The target is a GIY-YIG nuclease family protein from Neisseriaceae.

Target sequence: MSYENILLAVDTLVRSPAVDYYLIGITRDVKGRRASYNSKAIGCKLFYILETDLDADSAIEMEERLFNEVTSNKQRLLYKKYNTLKRDNSHRASFGGRKGEDSNYSVYMAVWVKED

Starting antibody Fv (heavy chain H: and light chain L:, each numbered sequentially): VH: QVQLQQSRAELARPGASVKMSCKASGYDFTKKSMQWVKQRPGQALEWIGYIVPILGSTKNNQKFKDKATLTADKSSSTAYMQLSSLTSDDSAVYYCARSHGDAFYWGQGTTLTVSS VL: DIVLTQSPAILSVTPGDSVSLSCRASQSVGNHLHWYQQRSHESPRLLITYANKLESGIPSRFSGNGSGTDFTLNINSVETEDFGMYFCQQGDYLPLTFGGGTKLEIK

Computed backbone of the complex, before any changes:
Amino acid sequence: MSYENILLAVDTLVRSPAVDYYLIGITRDVKGRRASYNSKAIGCKLFYILETDLDADSAIEMEERLFNEVTSNKQRLLYKKYNTLKRDNSHRASFGGRKGEDSNYSVYMAVWVKED
Amino acid sequence: QVQLQQSRAELARPGASVKMSCKASGYDFTKKSMQWVKQRPGQALEWIGYIVPILGSTKNNQKFKDKATLTADKSSSTAYMQLSSLTSDDSAVYYCARSHGDAFYWGQGTTLTVSS
Amino acid sequence: DIVLTQSPAILSVTPGDSVSLSCRASQSVGNHLHWYQQRSHESPRLLITYANKLESGIPSRFSGNGSGTDFTLNINSVETEDFGMYFCQQGDYLPLTFGGGTKLEIK
Repeated sequence: MSYENILLAVDTLVRSPAVDYYLIGITRDVKGRRASYNSKAIGCKLFYILETDLDADSAIEMEERLFNEVTSNKQRLLYKKYNTLKRDNSHRASFGGRKGEDSNYSVYMAVWVKED
Repeated sequence: QVQLQQSRAELARPGASVKMSCKASGYDFTKKSMQWVKQRPGQALEWIGYIVPILGSTKNNQKFKDKATLTADKSSSTAYMQLSSLTSDDSAVYYCARSHGDAFYWGQGTTLTVSS
Repeated sequence: DIVLTQSPAILSVTPGDSVSLSCRASQSVGNHLHWYQQRSHESPRLLITYANKLESGIPSRFSGNGSGTDFTLNINSVETEDFGMYFCQQGDYLPLTFGGGTKLEIK
């Protein structure tokens, strides 16, 4: 599965008029992260897994590259629908800090949909 | 079983370039970063950098930024390192290693000898 | 860069002796400290990850302990196959760095 295909999937989803805004992240705990986003306080309705079983270096680089790509052009829906707090405050890439002991990271896309 | 098969020993002249290979098997090559390490007798091992095969992105030790170029071919599950502008200081054994968390599983090494 | 200082540089022992090898980091690396064995003319072999986790297939006479800056590799009852070089490596901070090694040799 290629980076280009991951980006194509994100772009395709974001173009849907049902999508209000979205966020890209990484996690070693898909179940916990999905539950956190689906909480009443956050209200995220959809949670897509874009890639699995990455080591920490690969996951961090993927998150950074996807973030840079989707925010690279302010005229695109990828930019306009990206979570404004994260978009405008730069996504932090893990660097020189503590890495997880296991190499089982997933890349995810959290999606907020418009009201019925 | 993870296996990393490195290319044969190289003999080169000062000023030349060499390109070494590291063929991976026993795991999904695109899911784990590939590390490169230099070993000279009487000196500590030196981390050169890594490549993330799913992205083709790299992170290099600043010491090797202009010396080593890391690439990967996903279709052949092979990582490459090119060393440029060779000097006698580049004579060493070079290892590829697959990430295991932030530890390493090592290939057998490639010996480079640079002589006039 | 994090400097890893291994001591002693050379450790001469008789098979059956128990030994401890030291690795000290110039600043805390938490538990991100790994140990390797390198026999003559071989590539490094991963022994211990994250200070104290024994790798699959490594004999139980090997163990590790420590955290932060001070780490120890223990070998209970050294066997003839254990002679060679031992390196520590930190994975917490880029650039990744290695200790200078301890040579375990027959007395």

Every structure and change in binding described here is a computed prediction rather than a measurement.

## Round 1: H:L55I

The H:L55I variant is predicted to be a worse binder than the starting design, which remains the incumbent, or best design so far. In CDR-H2, H:Leu55 rests against the target's Tyr3, Glu61 and Met62, and its backbone hydrogen-bonds to Arg65 (target residues carry no prefix). Isoleucine is similarly hydrophobic but branches nearer the backbone. The variant cannot be placed reliably on the target, so the cause of the loss is unclear.

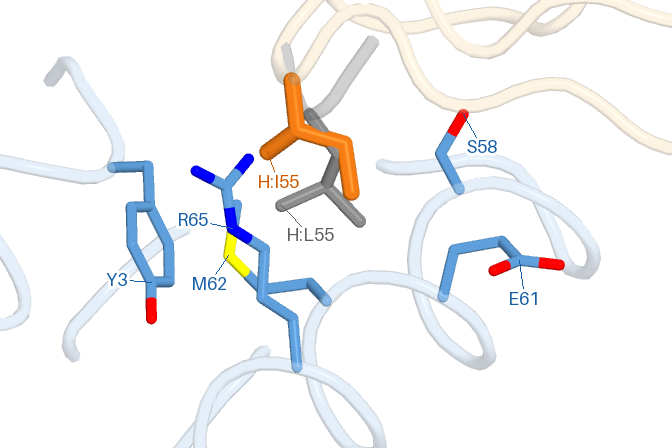
H:L55I near Tyr3, Glu61, Met62 and Arg65, with the old side chain gray, the new one orange and target residues blue. The close-ups each come from a single predicted structure, whose polar contacts are dashed; only those that persist from model to model count as bonds in the text.

## Round 2: H:I54W

For H:I54W, predicted binding moves in no clear direction, and the incumbent stays. H:Ile54 of CDR-H2 lies against Glu51 and Met62. Tryptophan keeps these contacts, reaches Ile6 and Leu54, and hydrogen-bonds to the Met1 backbone. Elsewhere, H:Lys59 gains a salt bridge to Glu64, while H:Lys31 loses its packing against Asp53. Covering more surface brings no evident benefit here.

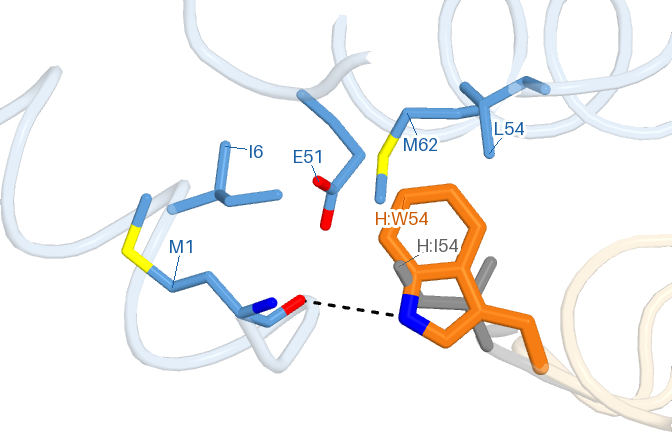
H:I54W with Met1, Ile6, Glu51, Leu54 and Met62.

## Round 3: H:V52Q, H:K59W, L:Y50R

Together, H:V52Q, H:K59W and L:Y50R appear to impair predicted binding severely, and they are dropped. In the incumbent, H:Val52 sits against the helix bearing Ser58 and Glu61, H:Lys59 forms a salt bridge with Glu61, and L:Tyr50 hydrogen-bonds to the Gly100 backbone. No dependable structure emerges for the variant. Crowding at the helix and loss of the charge pair are possible causes.

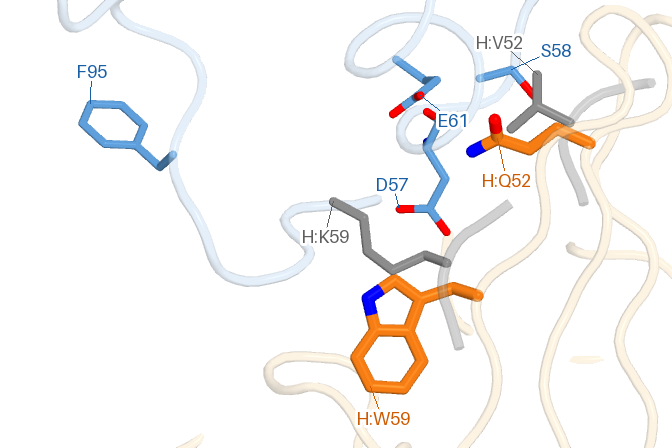
H:V52Q and H:K59W with Asp57, Ser58, Glu61 and Phe95.

## Round 4: H:Y50R, H:S57Y, H:S99N

Modelled binding with H:Y50R, H:S57Y and H:S99N roughly holds, leaving the incumbent in place. H:Tyr50 contacts Asp57 and hydrogen-bonds to Glu61, whereas arginine forms salt bridges with both. The serines only graze the target, but H:Tyr57 lies against Glu61 and hydrogen-bonds to Arg65, and H:Asn99 bonds to Asp57. Losses may offset these gains: H:Ser33 and H:Gln35 give up hydrogen bonds to Asp57, as does the H:Leu55 backbone to Arg65.

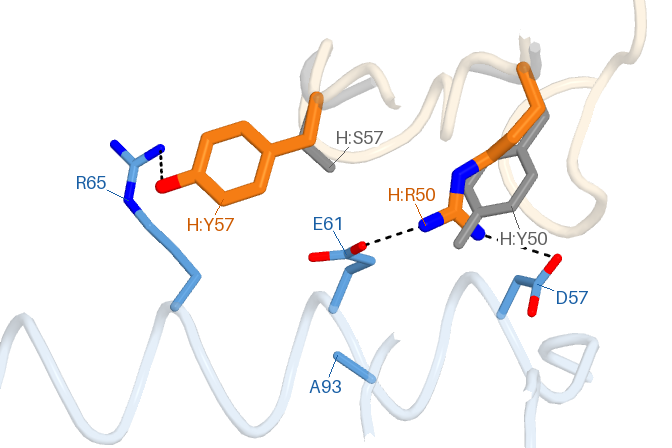
H:Y50R and H:S57Y with Asp57, Glu61 and Arg65.

## Round 5: H:K31F, H:K32R, L:L94V

The prediction for H:K31F, H:K32R and L:L94V is a large impairment, and none is kept. In CDR-H1, H:Lys31 pairs with Glu51 and H:Lys32 with Asp53, while L:Leu94 touches Phe95. Phenylalanine cannot form a salt bridge, arginine keeps the charge in a different shape, and valine has less reach than leucine. Losing the Glu51 pairing may matter, but the variant's placement is too uncertain to tell.

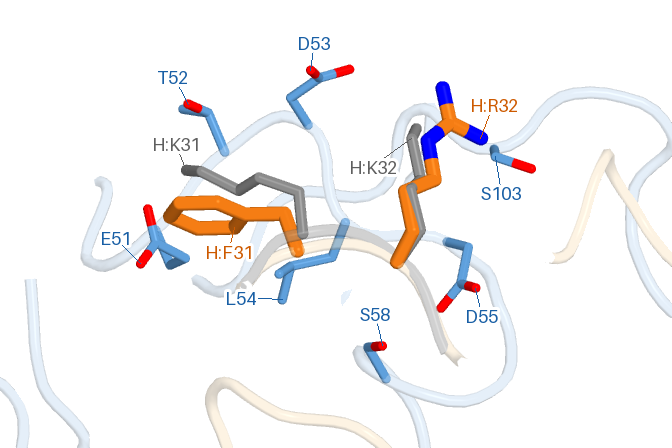
H:K31F and H:K32R laid onto the earlier design's pose, near Glu51, Asp53 and Asp55.

## Round 6: L:L94K

The L:L94K variant is a better predicted binder than the incumbent and takes its place. This CDR-L3 position trades hydrophobic contact with Phe95 for a salt bridge with Asp57, which apparently outweighs the nearby like charge of Lys99.

The heavy chain adjusts too. New hydrogen bonds join H:Lys32 to the Asp53 backbone, the H:Ser33 backbone to Ser58, and H:Ser99 to Asp55. Meanwhile, H:Ser33 and H:Gln35 lose their bonds to Asp57, and H:Ile54 leaves Glu51.

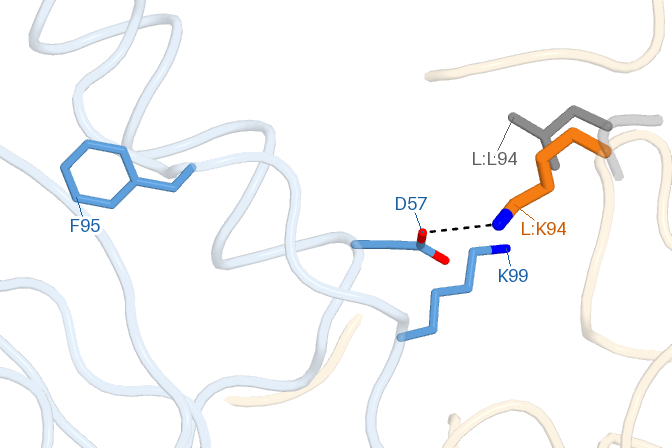
L:L94K with Asp57, Phe95 and Lys99.

## Round 7: H:Y50V, H:I54L, H:S99D

For H:Y50V, H:I54L and H:S99D, the direction of predicted binding is downward, so the incumbent stands. H:Val50 lacks the hydroxyl that bonds to Glu61 and scarcely reaches Asp57, while H:Leu54 preserves contact with Met62. In CDR-H3, H:Asp99 replaces a hydrogen bond to Asp55 with a negative charge beside Asp55 and Asp57. The salt bridge from H:Lys32 to Asp53 also disappears. Repulsion and lost polar contacts plausibly both contribute.

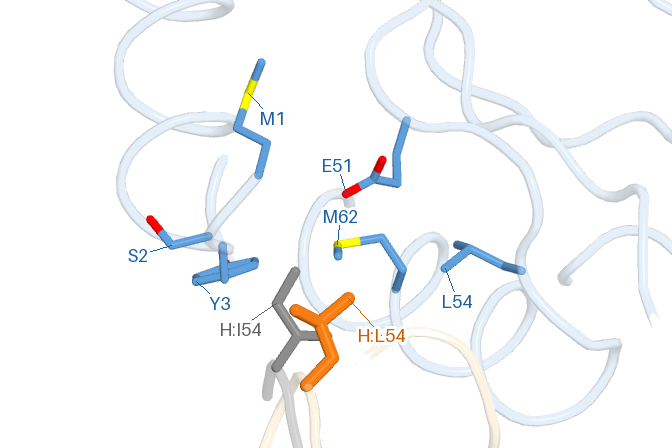
H:I54L with Tyr3, Glu51, Leu54 and Met62.

## Round 8: H:S33P, H:G101A, L:Y93D

The combination of H:S33P, H:G101A and L:Y93D appears to weaken modelled binding greatly and is discarded. H:Ser33 bonds to Asp55 through its side chain, and to Asp55 and Ser58 through its backbone. Proline, with neither a hydroxyl nor an amide hydrogen, merely rests on Asp55.

The binder shifts, breaking the backbone bond between H:Lys31 and Asp55 and the bonds from H:Lys32 to Asp53. H:Ala101 meets the target's Asp102, and L:Asp93 makes no lasting contact. Proline is the likeliest cause, though it is not tested alone.

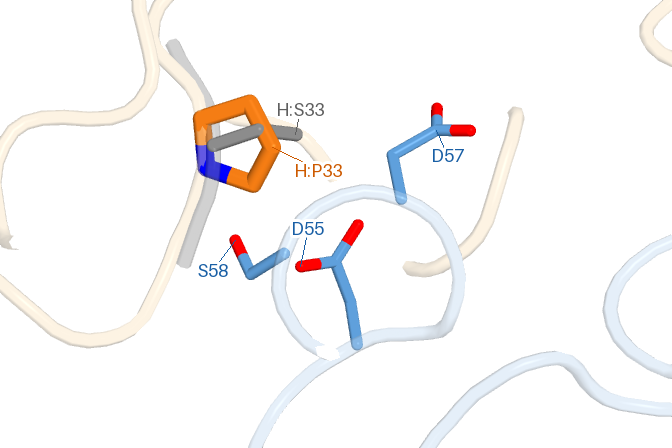
H:S33P with Asp55, Asp57 and Ser58.

## Round 9: H:K32R, H:V52R, H:I54F

Predicted binding with H:K32R, H:V52R and H:I54F worsens sharply, and the incumbent remains. These replacements put larger side chains where H:Lys32 pairs with Asp53, H:Val52 meets Ser58 and Glu61, and H:Ile54 touches Met62. The variant yields no trustworthy complex. Since position H:54 tolerates tryptophan in round 2, crowding at H:52 or altered geometry at H:32 seems the more likely explanation.

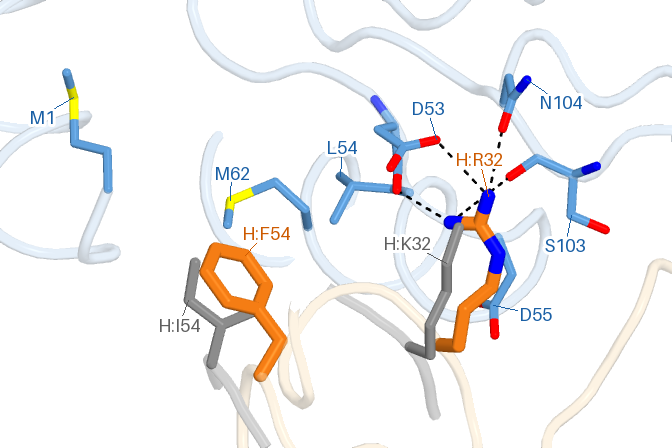
H:K32R and H:I54F with Asp53, Asp55, Met62 and Ser103.

## Round 10: H:V52K, H:K59R, L:H32Y

The expected effect of H:V52K, H:K59R and L:H32Y on binding is a large impairment, so they are set aside. H:Lys52 gains a salt bridge with Glu61, but valine's packing against Ser58 is lost, as are hydrogen bonds from H:Tyr50 to Glu61, H:Ser33 to Ser58 and H:Ser99 to Asp55. H:Arg59 finds no stable partner, and L:Tyr32 gives up histidine's contact with Lys99. A complementary charge seemingly cannot repay this much disruption.

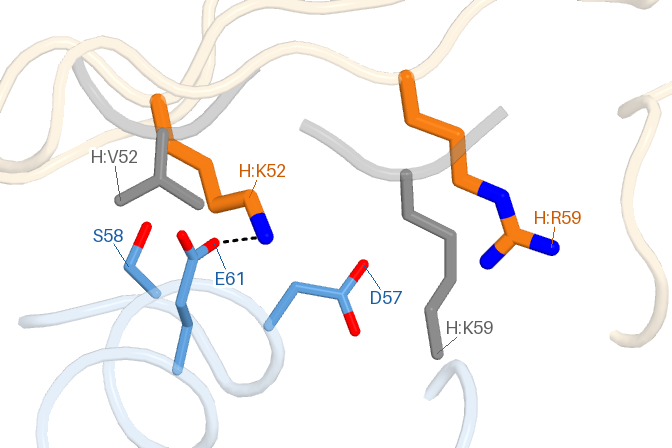
H:V52K and H:K59R with Asp57, Ser58 and Glu61.

## Round 11: H:H100N

The H:H100N variant is predicted to be about as good a binder as the incumbent and is not adopted. Neither histidine nor asparagine at this CDR-H3 position engages the target consistently, which fits the neutral result. A new contact between L:Lys53 and Glu101 makes no apparent difference.

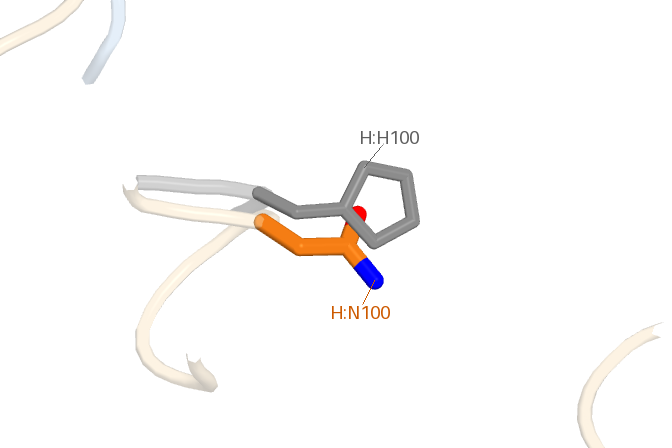
H:H100N, with no target residue close enough to be drawn.

## Round 12: H:A103G, L:D92Y, L:K94L

With H:A103G, L:D92Y and L:K94L, computed binding moves downward, and the incumbent is retained. Position H:103 has no persistent contact in either form, and L:Tyr92 only brushes Arg98 and Lys99. Restoring leucine at L:94 removes the salt bridge to Asp57, and the H:Ser33 backbone loses its bond to Ser58. This reverses the replacement isolated in round 6 and probably explains the decline.

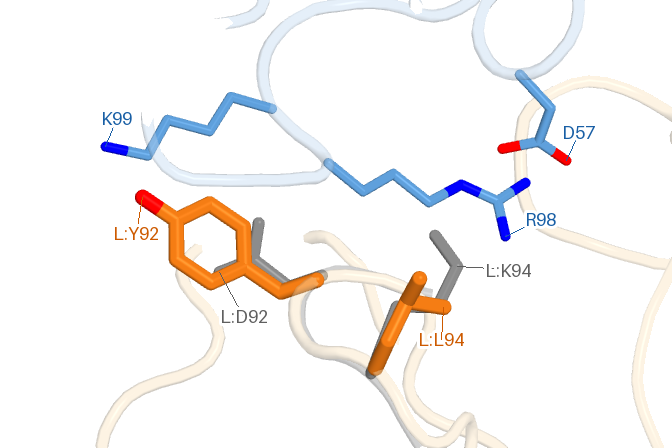
L:D92Y and L:K94L with Asp57, Arg98 and Lys99.

## Round 13: H:V52A, H:L55V, H:H100N

Together, H:V52A, H:L55V and H:H100N appear to improve predicted binding, giving a new incumbent. The smaller residues keep their predecessors' contacts: H:Ala52 with Ser58 and Glu61, and H:Val55 with Tyr3, Glu61, Met62 and Arg65. H:Gln35 regains its hydrogen bond to Asp57, and H:Ile54 returns to Glu51.

Because H:H100N is neutral alone, a plausible reading is that a trimmer CDR-H2 settles more easily against the helix. Valine branches near the backbone just as isoleucine does, so branching alone does not explain round 1.

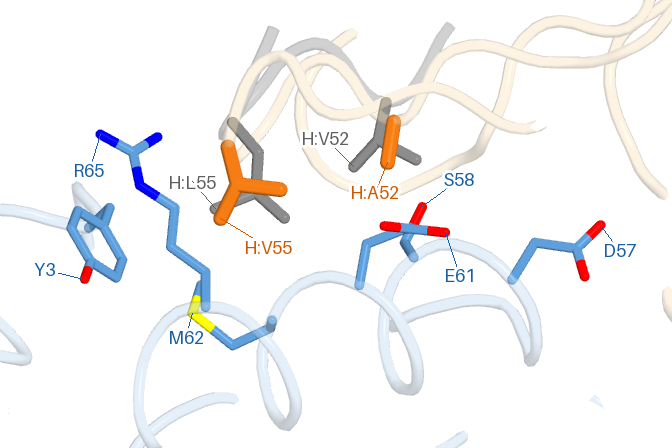
H:L55V and H:V52A with Tyr3, Ser58, Glu61, Met62 and Arg65.

## Round 14: H:K31S, H:Y50R, H:A52K

Modelled binding with H:K31S, H:Y50R and H:A52K worsens greatly, and the replacements are rejected. Without a reliable structure, the reasons must be inferred. Serine cannot maintain the salt bridge from H:Lys31 to Glu51, and lysine is much longer than the alanine facing Ser58 and Glu61. Arginine in place of H:Tyr50, beside Asp57 and Glu61, is less suspect because round 4 tolerates it.

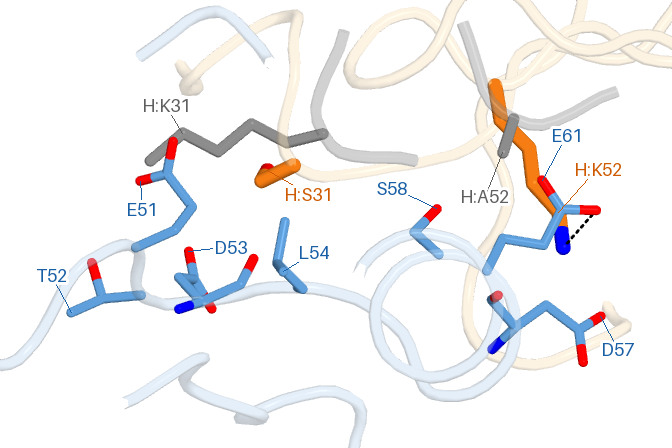
H:K31S and H:A52K with Glu51, Thr52, Ser58 and Glu61.

## Round 15: H:K31R, H:Y50K, H:A52R

For H:K31R, H:Y50K and H:A52R, the prediction is a severe impairment, leaving the incumbent unchanged. H:Arg31 conserves the charge that pairs with Glu51, while the other replacements add positive charge where tyrosine and alanine lie against Glu61. That might seem to suit an acidic surface, yet no convincing complex results. A long side chain at H:52 is again the feature shared with several other steep declines.

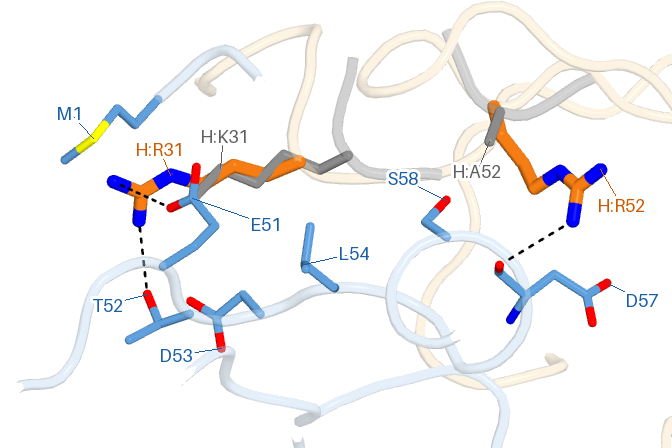
H:K31R and H:A52R with Glu51, Asp53, Asp57 and Ser58.

## Round 16: H:G56D, H:S99R, L:D92W

The variant carrying H:G56D, H:S99R and L:D92W is a better predicted binder and becomes the incumbent. H:Arg99 exchanges serine's hydrogen bond to Asp55 for a salt bridge with Asp57. H:Lys32 gains packing against Asp55, while L:Tyr50 loses contact with Glu101. Neither H:56 nor L:92 touches the target steadily before or after. The arginine is therefore the most plausible contributor, although indirect effects of its companions cannot be excluded.

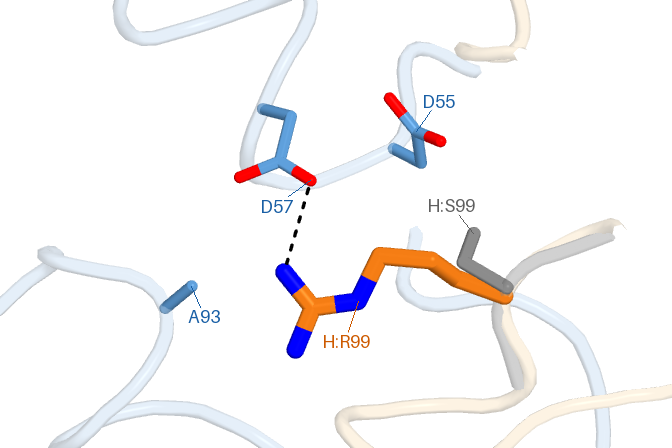
H:S99R with Asp55, Asp57 and Ala93, the old binder laid onto the new pose.

## What the predictions favor

The round 16 design is the best overall and is predicted to bind far better than the start. It carries H:V52A, H:L55V, H:G56D, H:S99R, H:H100N, L:D92W and L:L94K, and its interface is modelled with confidence.

Final sequence: VH: QVQLQQSRAELARPGASVKMSCKASGYDFTKKSMQWVKQRPGQALEWIGYIAPIVDSTKNNQKFKDKATLTADKSSSTAYMQLSSLTSDDSAVYYCARRNGDAFYWGQGTTLTVSS VL: DIVLTQSPAILSVTPGDSVSLSCRASQSVGNHLHWYQQRSHESPRLLITYANKLESGIPSRFSGNGSGTDFTLNINSVETEDFGMYFCQQGWYKPLTFGGGTKLEIK

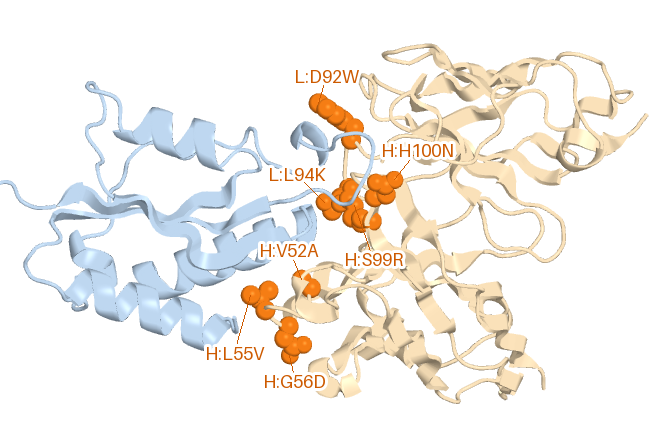
The final complex, with the target pale blue, the binder pale orange and side chains that differ from the start as orange spheres.

The predictions favor well-placed positive charges along the target's acidic stretch: H:Lys31 at Glu51, H:Lys32 at Asp53, and L:Lys94 and H:Arg99 at Asp57. The evidence is strongest for L:Lys94, which is tested alone. Hydrogen bonds complete this network, from H:Ser33 to Asp55 and Ser58, H:Gln35 to Asp57, and H:Tyr50 to Glu61.

Against the helix bearing Ser58, Glu61, Met62 and Arg65, the preference is for compact nonpolar side chains, with alanine at H:52 and valine at H:55. Position H:54 suits a hydrophobic residue and accepts extra bulk without predicted gain.

The chief thing to avoid is a long side chain at H:52, even a positive one, since every variant carrying one has far worse predicted binding. Also disfavored are isoleucine at H:55 and, on the evidence of combined replacements, proline at H:33, an acid at H:99 and exchange of either CDR-H1 lysine. Added charge seems to help where it can reach a carboxylate without disturbing the close fit of CDR-H1 and CDR-H2.